The starting design is a 122-residue nanobody (VHH) that sits against a helical stretch of restriction endonuclease subunit S from Coriobacteriia and reaches into the neighbouring loops. Every statement about binding here derives from a computational assessment of a modelled interface, so neither structures nor outcomes are measured.

The target sequence, which may be a single domain of the protein, is: MAQFTALSPNENWTEGRADSYYEIGIGKTPPRKEPEWFSDVKADNHVWLSIKDMGEAGTYSLDSSEYLTDAAVNGKNVRRVPAGSVLLSFKLTVGRVKIAGCNMTTNEAIACFASDDKRKLAYAYPYLRSFDYGKLGSTSSIATAVNSKTVKAMPFAMPDDLELSEFYLSTKPIYEQLLATAKESRFLAQLRDVLLPKLMSGEIDVSKVDLTQLNSHLA

The starting binder sequence is: QVQLQESGGGLVQAGGSLRLSCTTSGFTISNYILSWFRQAPGEEREFVGAISIDGGNTYYADSVKGRFTISRDNAKNTFYLQMNSLKTEDTAVYYCAADPYERPRRFGASYWGQGTQVTVSS

This is the structural model for those sequences.
Amino acid sequence: MAQFTALSPNENWTEGRADSYYEIGIGKTPPRKEPEWFSDVKADNHVWLSIKDMGEAGTYSLDSSEYLTDAAVNGKNVRRVPAGSVLLSFKLTVGRVKIAGCNMTTNEAIACFASDDKRKLAYAYPYLRSFDYGKLGSTSSIATAVNSKTVKAMPFAMPDDLELSEFYLSTKPIYEQLLATAKESRFLAQLRDVLLPKLMSGEIDVSKVDLTQLNSHLA
Amino acid sequence: QVQLQESGGGLVQAGGSLRLSCTTSGFTISNYILSWFRQAPGEEREFVGAISIDGGNTYYADSVKGRFTISRDNAKNTFYLQMNSLKTEDTAVYYCAADPYERPRRFGASYWGQGTQVTVSS
Repeated sequence: MAQFTALSPNENWTEGRADSYYEIGIGKTPPRKEPEWFSDVKADNHVWLSIKDMGEAGTYSLDSSEYLTDAAVNGKNVRRVPAGSVLLSFKLTVGRVKIAGCNMTTNEAIACFASDDKRKLAYAYPYLRSFDYGKLGSTSSIATAVNSKTVKAMPFAMPDDLELSEFYLSTKPIYEQLLATAKESRFLAQLRDVLLPKLMSGEIDVSKVDLTQLNSHLA
Repeated sequence: QVQLQESGGGLVQAGGSLRLSCTTSGFTISNYILSWFRQAPGEEREFVGAISIDGGNTYYADSVKGRFTISRDNAKNTFYLQMNSLKTEDTAVYYCAADPYERPRRFGASYWGQGTQVTVSS
């Protein structure tokens, strides 16, 4: 965020619709009446992010409470979200912003900002977090709700190529550290879930495991 | 049918090194947290270390930190325990284990290997 607030718009910046800079799409919810599309078990299934999942702290989303089967993603034309894409909630709870920490899918209340240009992705995250979403609704009409068309047409100010490259290089190690920390925290939580049943059942010796240290890594 | 088989155990002098392998079949290890445990005679099984699904994170018991390294090779359905600077107190039967990357709503079985003996002589 500090590097983002240090950017100063100038005559070399461009301005336009968000979808002139990013490939923007929404996710999908397969029919709930057909349970074969959904799973509560990760296994070989796909992360399927909800707005509730986006409410967790941190920059990166790595997991979800529900998953989609391979059949759902392929057969119901669910949009695939590449790792590194920036995600924005735009229904119900507007303005939650996360980065996809792995390849995933989302429901239809979440917009995916994708690009082949990693510099643009690094810029999109703080831009979307600092954006005043009230202006989208209030500048259109009192009755207008934020929707996918509003998100695609969202005003977007893009730094010139040099500033974007400098921003990317200065922020890349920060993003890498945030992702590594998120992955480590998730791993320690999973390891605790693996070890506790074994300790409780007596399969392993409780005196040899420092649960306090393992729990202190769980936020 | 799921199987885990340890190999690479044996007799080694204190200060020496060994590399254990755990070869798996009947499942794809890329979706599992992989762990090593050990059991000395007359003692209960104790945790040695674990490696994350993507291999990017490891966690070790304090008694082996800095001396043991876990790695995984998903293409070979195999994971390893590199043991360096071995001590006589590292003498134990070593077991590999695999635990699914699943929420505890319906927990599947832990899979255990058969064990391989490591003996560290003074």

Numbering is sequential along each chain and follows no antibody scheme. Binder Phe47, Ala50, Ser52 and Tyr59 cover a hydrophobic strip formed by target Phe187, Leu188, Leu191 and Leu195. In the binder's framework, Arg45 pairs its backbone with that of target Asp205, and Glu46 forms a salt bridge with target Lys208. CDR1 meets the target loop around Ala43, while CDR3 contacts both that loop and the helix. Each step mutates the parent, meaning the best binder so far.

The first step changes proline 100 to glutamate and serine 110 to asparagine, and predicted binding is improved. Neither residue at CDR3 position 100 holds a stable contact, and Asn110 only grazes target Lys198, to which the serine makes a hydrogen bond. Binder Trp112 gains packing against target Glu203, but the contacts do not clearly explain the improvement. Both mutations are carried forward.

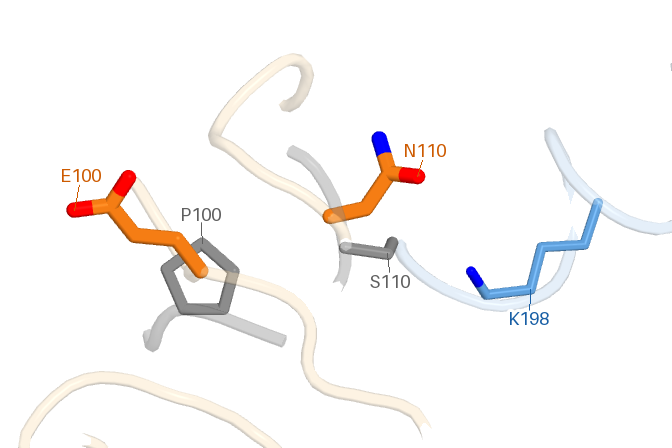
Serine 110 to asparagine and proline 100 to glutamate are shown with target Lys198, with old side chains gray, new ones orange and target residues blue. The close-ups each come from a single predicted structure, whose polar contacts are dashed; only those that persist from model to model count as bonds in the text.

With isoleucine 33 to glutamine and tyrosine 59 to glutamate, predicted affinity is far lower. In the parent, Ile33 of CDR1 rests on target Gln190, and Tyr59 of CDR2 covers a patch including target Phe187, Leu188 and Leu191. The variant cannot be placed reliably. Polar replacements plausibly suit this largely hydrophobic surface poorly, although their effects cannot be separated. The parent stays.

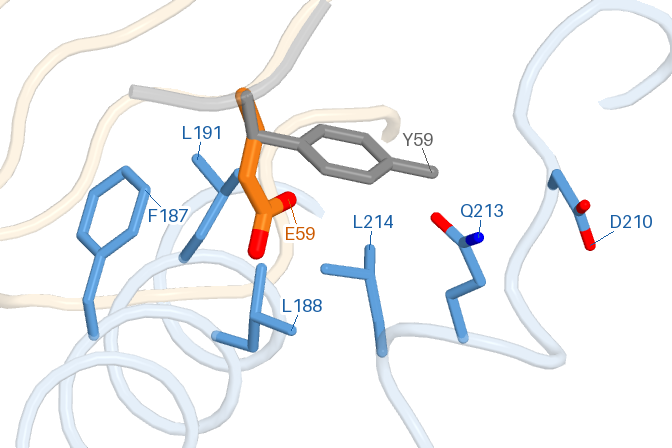
Tyrosine 59 to glutamate is laid onto the parent's pose, beside target Phe187, Leu188, Leu191 and Leu214.

Next, tyrosine 101 to valine, proline 104 to glycine and asparagine 110 back to serine together have a positive predicted effect. Val101 gives up most of the tyrosine's contact with target Gln190. Gly104, however, forms backbone hydrogen bonds to target Asp63 and Gln190 where the proline has no lasting partner, perhaps helped by a more flexible backbone and a free amide. Ser110 recovers its bond to target Lys198, and binder Glu102 now pairs backbones with target Lys42. This variant becomes the parent.

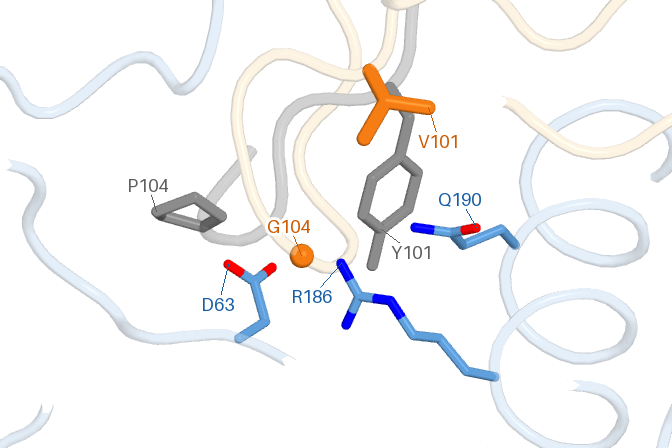
Proline 104 to glycine and tyrosine 101 to valine appear with target Asp63, Arg186 and Gln190, the old binder laid onto the new pose.

Changing alanine 50 to methionine and aspartate 99 to valine is predicted to be severely damaging. The parent's small Ala50 lies against target Leu191, while its Asp99 forms a salt bridge with target Lys198. No trustworthy pose emerges for the variant. Methionine may crowd the helix, and valine cannot pair with a charge, but these explanations rest on the parent's structure alone.

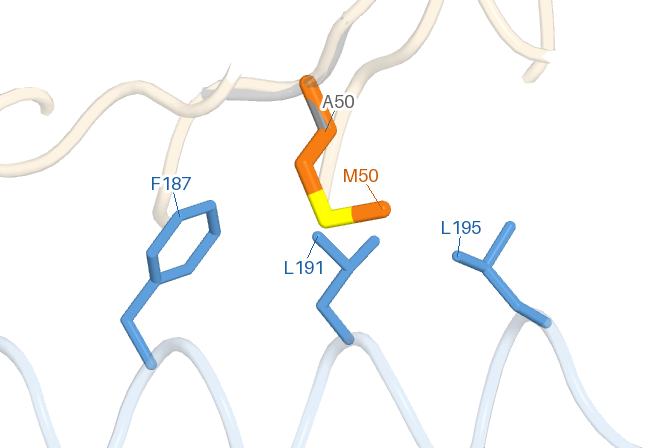
Alanine 50 to methionine is placed on the parent's pose, with target Phe187, Leu191 and Leu195.

Asparagine 31 to lysine, combined with arginine 105 to tryptophan, reduces predicted binding. In CDR1, Lys31 loses the asparagine's hydrogen bond to the backbone of target Ala43. In CDR3, Trp105 finds nothing to replace the arginine's salt bridge with target Asp193. The backbone bonds of binder Glu102 and Gly104 also disappear, suggesting a disturbance that spreads along the loop.

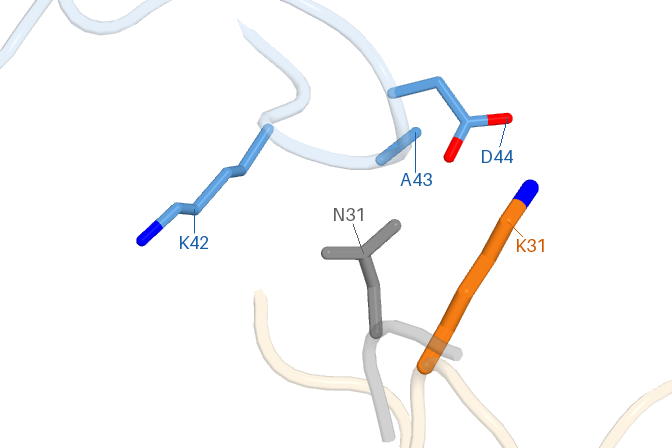
Asparagine 31 to lysine is drawn beside target Lys42, Ala43 and Asp44.

For asparagine 57 to tyrosine with arginine 105 to proline, the predicted effect is negative. Tyr57 in CDR2 keeps the asparagine's contacts with target Glu184 and Phe187, and extends to Lys183 and the backbone of Ala180. Pro105, however, forfeits the salt bridge to target Asp193, and binder Glu102 and Arg103 lose hydrogen bonds to the target backbone. The CDR3 losses may outweigh whatever the tyrosine adds.

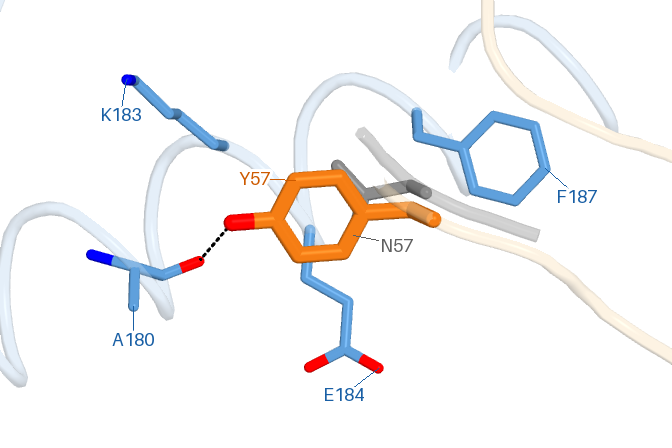
Asparagine 57 to tyrosine is shown with target Ala180, Lys183, Glu184 and Phe187.

When asparagine 31 to leucine, isoleucine 33 to threonine and arginine 105 to isoleucine are combined, predicted binding is greatly reduced. Leu31 still leans on target Ala43 but loses the hydrogen bond, and the smaller Thr33 leaves target Gln190 and merely brushes Phe187. Ile105 offers no charge to target Asp193 and scarcely reaches it. Loosening CDR1 and CDR3 at once could account for the size of the loss.

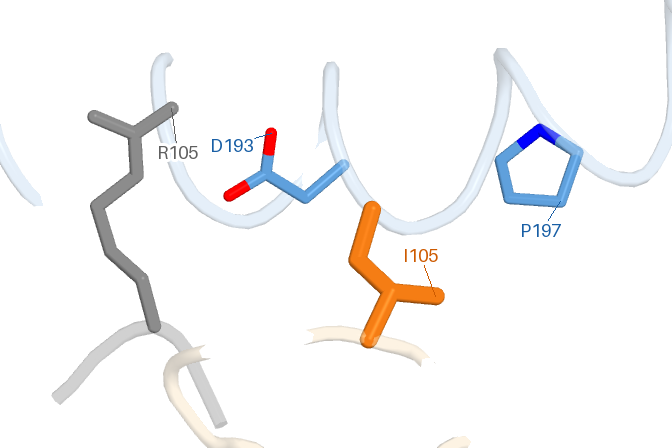
Arginine 105 to isoleucine appears with target Asp193 and Pro197, the old binder laid onto the new pose.

The following step takes asparagine 31 to phenylalanine and aspartate 99 to tyrosine, and predicted affinity is lower. Both rings find a surface, Phe31 on target Ala43 and Asp44, and Tyr99 on target Val194 and Lys198. The hydrogen bond and salt bridge of the original residues are gone, though, and binder Phe37, Glu44 and Arg45 lose some packing. The added bulk may shift how the framework sits.

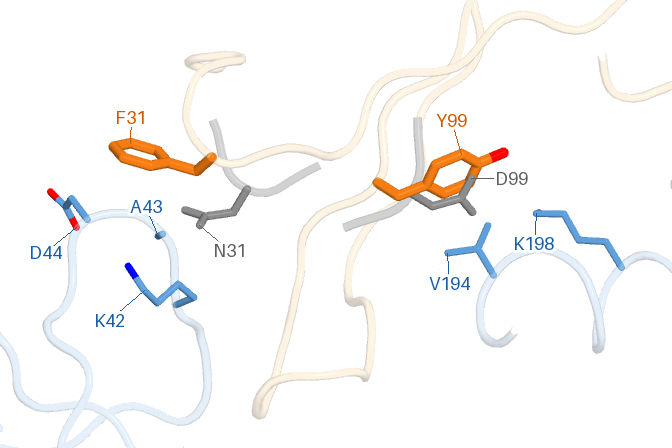
Asparagine 31 to phenylalanine and aspartate 99 to tyrosine are drawn with target Ala43, Asp44, Val194 and Lys198.

Aspartate 99 to phenylalanine with arginine 103 to glycine is predicted to be tolerated, with no clear gain, so the parent is retained. Phe99 lies against target Val194 and Lys198 without a salt bridge. Gly103 sheds most of the arginine's contact with target Asp40, Ser65 and Tyr67. Unless the mutations offset each other, neither the charge at binder position 99 nor the long side chain at 103 is essential.

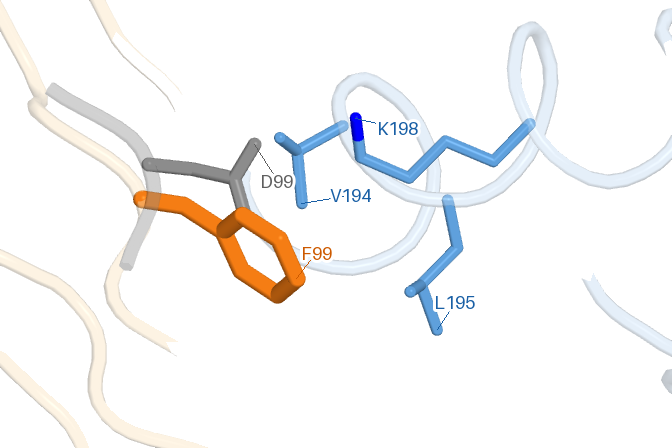
Aspartate 99 to phenylalanine is shown beside target Val194, Leu195 and Lys198.

Mutating asparagine 57 to valine and phenylalanine 107 to leucine has a negative predicted effect. Val57 preserves packing on target Glu184 and Phe187 and adds Lys183. Leu107 makes no persistent contact, whereas the parent's phenylalanine spans target Gln190, Asp193 and Val194. Detachment of this part of CDR3 from the helix is a likely cause, though the step does not isolate it.

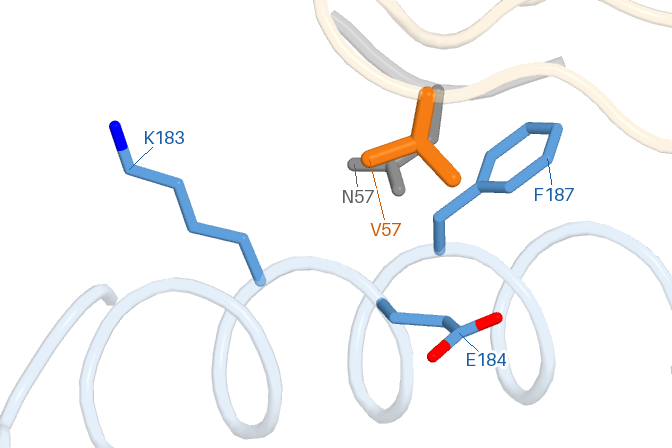
Asparagine 57 to valine appears with target Lys183, Glu184 and Phe187.

Asparagine 57 to serine and arginine 103 to serine leave predicted binding essentially unchanged. Ser57 keeps contact with target Phe187 but not Glu184. Ser103 gives up target Asp40 and Ser65, while staying against Tyr67 and forming a hydrogen bond to it. Small polar residues seem adequate at both positions, but neither is carried forward.

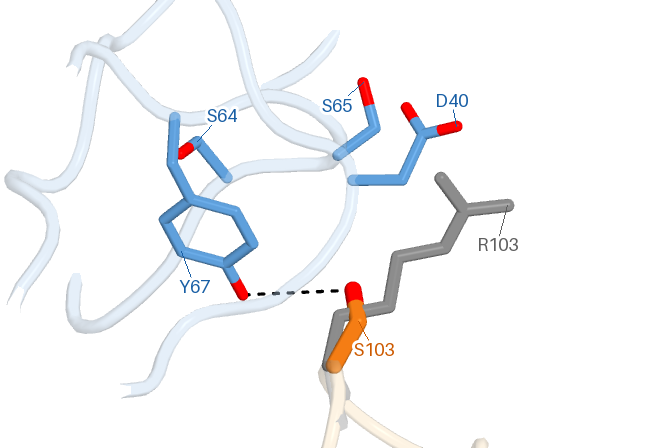
Arginine 103 to serine is drawn with target Asp40, Ser64, Ser65 and Tyr67.

A step combining asparagine 31 to serine, asparagine 57 to tyrosine and arginine 105 to proline is predicted to be damaging. Tyr57 again reaches the backbone of target Ala180, but Ser31 loses the bond to target Ala43, and Pro105 has no steady partner. Every replacement of binder Arg105 accompanies lower predicted affinity. This points to its pairing with target Asp193, although another mutation is always present.

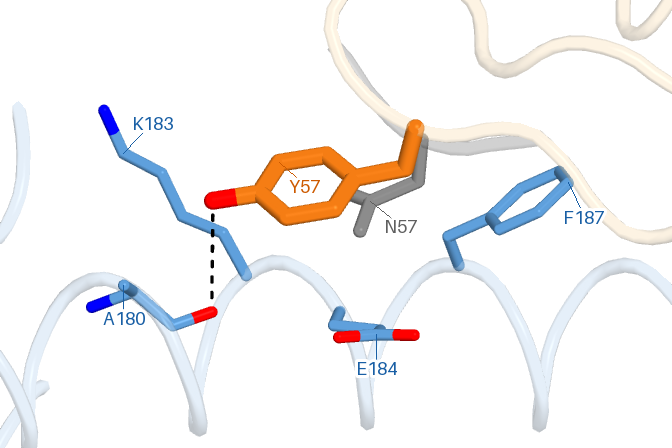
Asparagine 57 to tyrosine is seen alongside target Ala180, Lys183, Glu184 and Phe187.

After tyrosine 59 to arginine and glycine 104 to glutamine, predicted affinity is about the same, and the parent stands. Arg59 covers target Phe187, Leu188 and Leu191 as the tyrosine does, and hydrogen bonds to target Gln213. Its long aliphatic stem can presumably stand in for the ring, which the shorter, acidic glutamate may not manage. Gln104 retains the backbone bonds to target Asp63 and Gln190, so these do not require glycine.

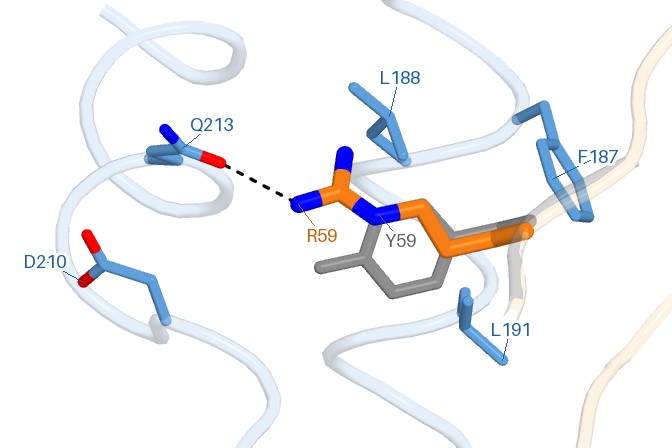
Tyrosine 59 to arginine is shown with target Phe187, Leu188, Leu191, Asp210 and Gln213.

Pairing alanine 50 to valine with serine 52 to glutamine gives a strongly negative predicted effect. The original CDR2 residues sit against target Leu191 and Phe187 respectively, and the enlarged variant has no dependable pose. Both steps that add bulk at binder position 50 end this way, consistent with a close fit against the helix, though neither tests that position alone.

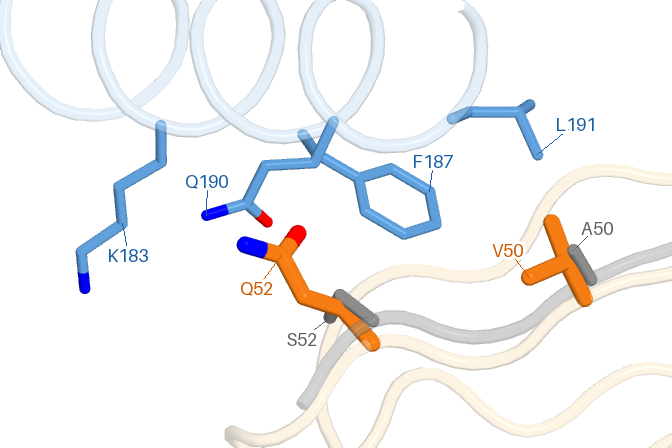
Serine 52 to glutamine and alanine 50 to valine are laid onto the parent's pose, with target Lys183, Phe187, Gln190 and Leu191.

Glycine 104 to proline, together with phenylalanine 107 to threonine, is predicted to be advantageous. The restored proline trades the glycine's backbone hydrogen bonds for packing on target Asp63 and Ser64. Thr107 releases target Gln190 but, unlike the earlier leucine, stays against Asp193 and Val194. Binder Ile33 gains target Phe187 and Val194, and binder Val101 settles on target Gln190, so removing the ring may let its neighbours approach the helix. Both mutations pass into the new parent.

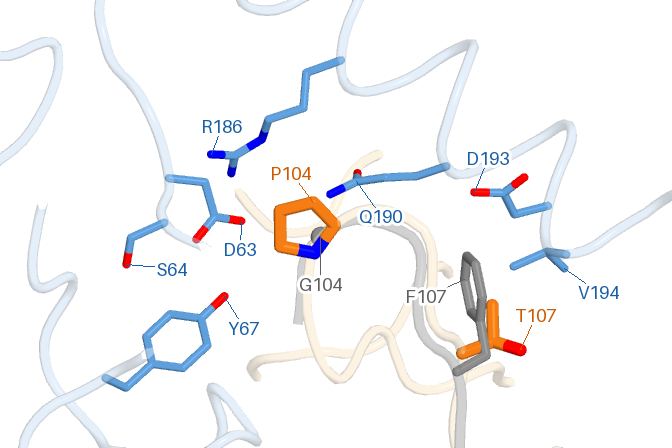
Glycine 104 to proline and phenylalanine 107 to threonine appear with target Asp63, Ser64, Gln190, Asp193 and Val194.

With aspartate 54 to isoleucine and arginine 106 to leucine, predicted binding is sharply reduced. The parent's Asp54 only skims target Lys183, whereas its Arg106 holds target Asp40 through a salt bridge and a hydrogen bond to the backbone. Neither replacement keeps a stable contact, and binder Asn31 comes away from target Ala43. Loss of the arginine seems the likelier cause, but the aspartate may contribute.

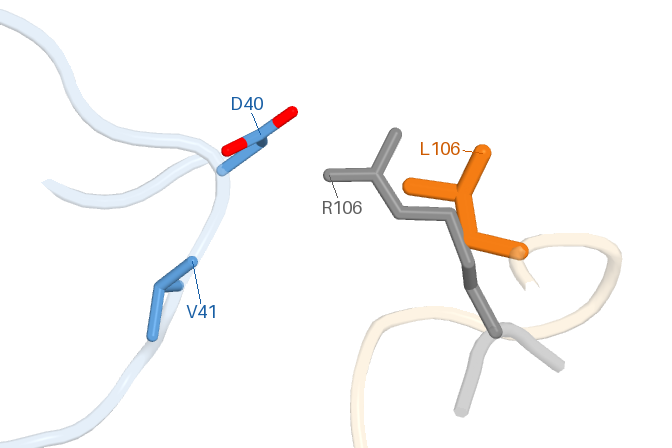
Arginine 106 to leucine is drawn beside target Asp40 and Val41.

Changing glutamate 102 to tyrosine and proline 104 to arginine lowers predicted affinity. Tyr102 lies on target Asp40 and Val41 but lacks the glutamate's backbone pairing with target Lys42. Arg104 abandons the proline's packing and, despite its charge, forms no salt bridge with target Asp63. Binder Arg105 also loses its bridge to target Asp193, which suggests that CDR3 is displaced.

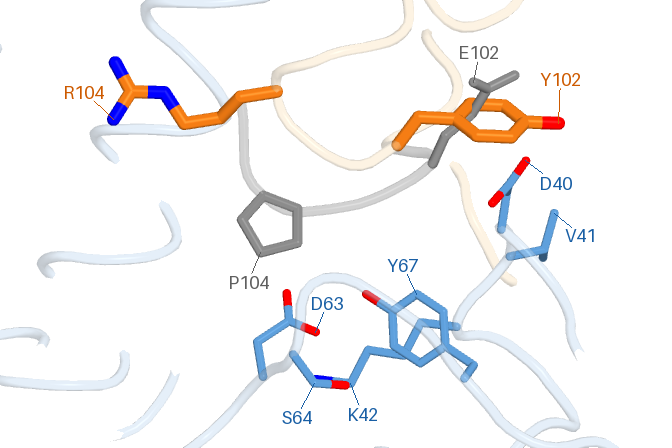
Glutamate 102 to tyrosine and proline 104 to arginine are shown with target Asp40, Val41, Lys42, Asp63 and Ser64.

The best design overall is the parent produced by glycine 104 to proline and phenylalanine 107 to threonine, and its sequence is: QVQLQESGGGLVQAGGSLRLSCTTSGFTISNYILSWFRQAPGEEREFVGAISIDGGNTYYADSVKGRFTISRDNAKNTFYLQMNSLKTEDTAVYYCAADEVERPRRTGASYWGQGTQVTVSS

Its predicted binding is greatly improved over the start, and its interface is modelled with confidence. Because binder positions 104 and 110 return to their original residues, the net mutations are proline 100 to glutamate, tyrosine 101 to valine and phenylalanine 107 to threonine, all in CDR3.

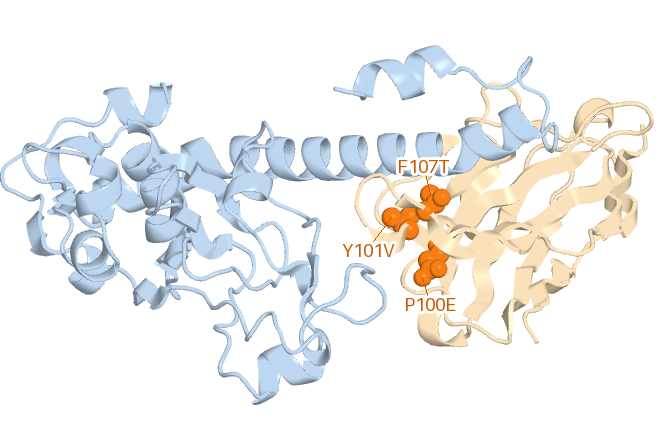
The whole final complex is shown with the target pale blue, the binder pale orange and the side chains that differ from the start as orange spheres.

Since mutations always occur in groups, preferences at single positions remain inferences. The predictions favor a binder that fits closely over the target's hydrophobic helix face, with small residues at binder positions 50 and 52, isoleucine at 33, and a large side chain with nonpolar surface, tyrosine or arginine, at 59. The framework extends this interface through Phe37, Phe47, Arg45, Glu46 and Trp112, none of which is varied.

Around that core, the predictions favor specific polar partners: binder Arg105 for target Asp193, binder Arg106 for target Asp40, and binder Asn31 and Glu102 for the target backbone at Ala43 and Lys42. CDR3 fares best with compact Val101, Pro104 and Thr107, while binder position 103 accepts small residues, 57 accepts serine and 99 can accept phenylalanine. The predictions weigh against bulk at binder positions 50 and 52, polar replacements at 33, an acid at 59, and exchanging the polar contacts at 31, 105 and 106 for hydrophobic side chains.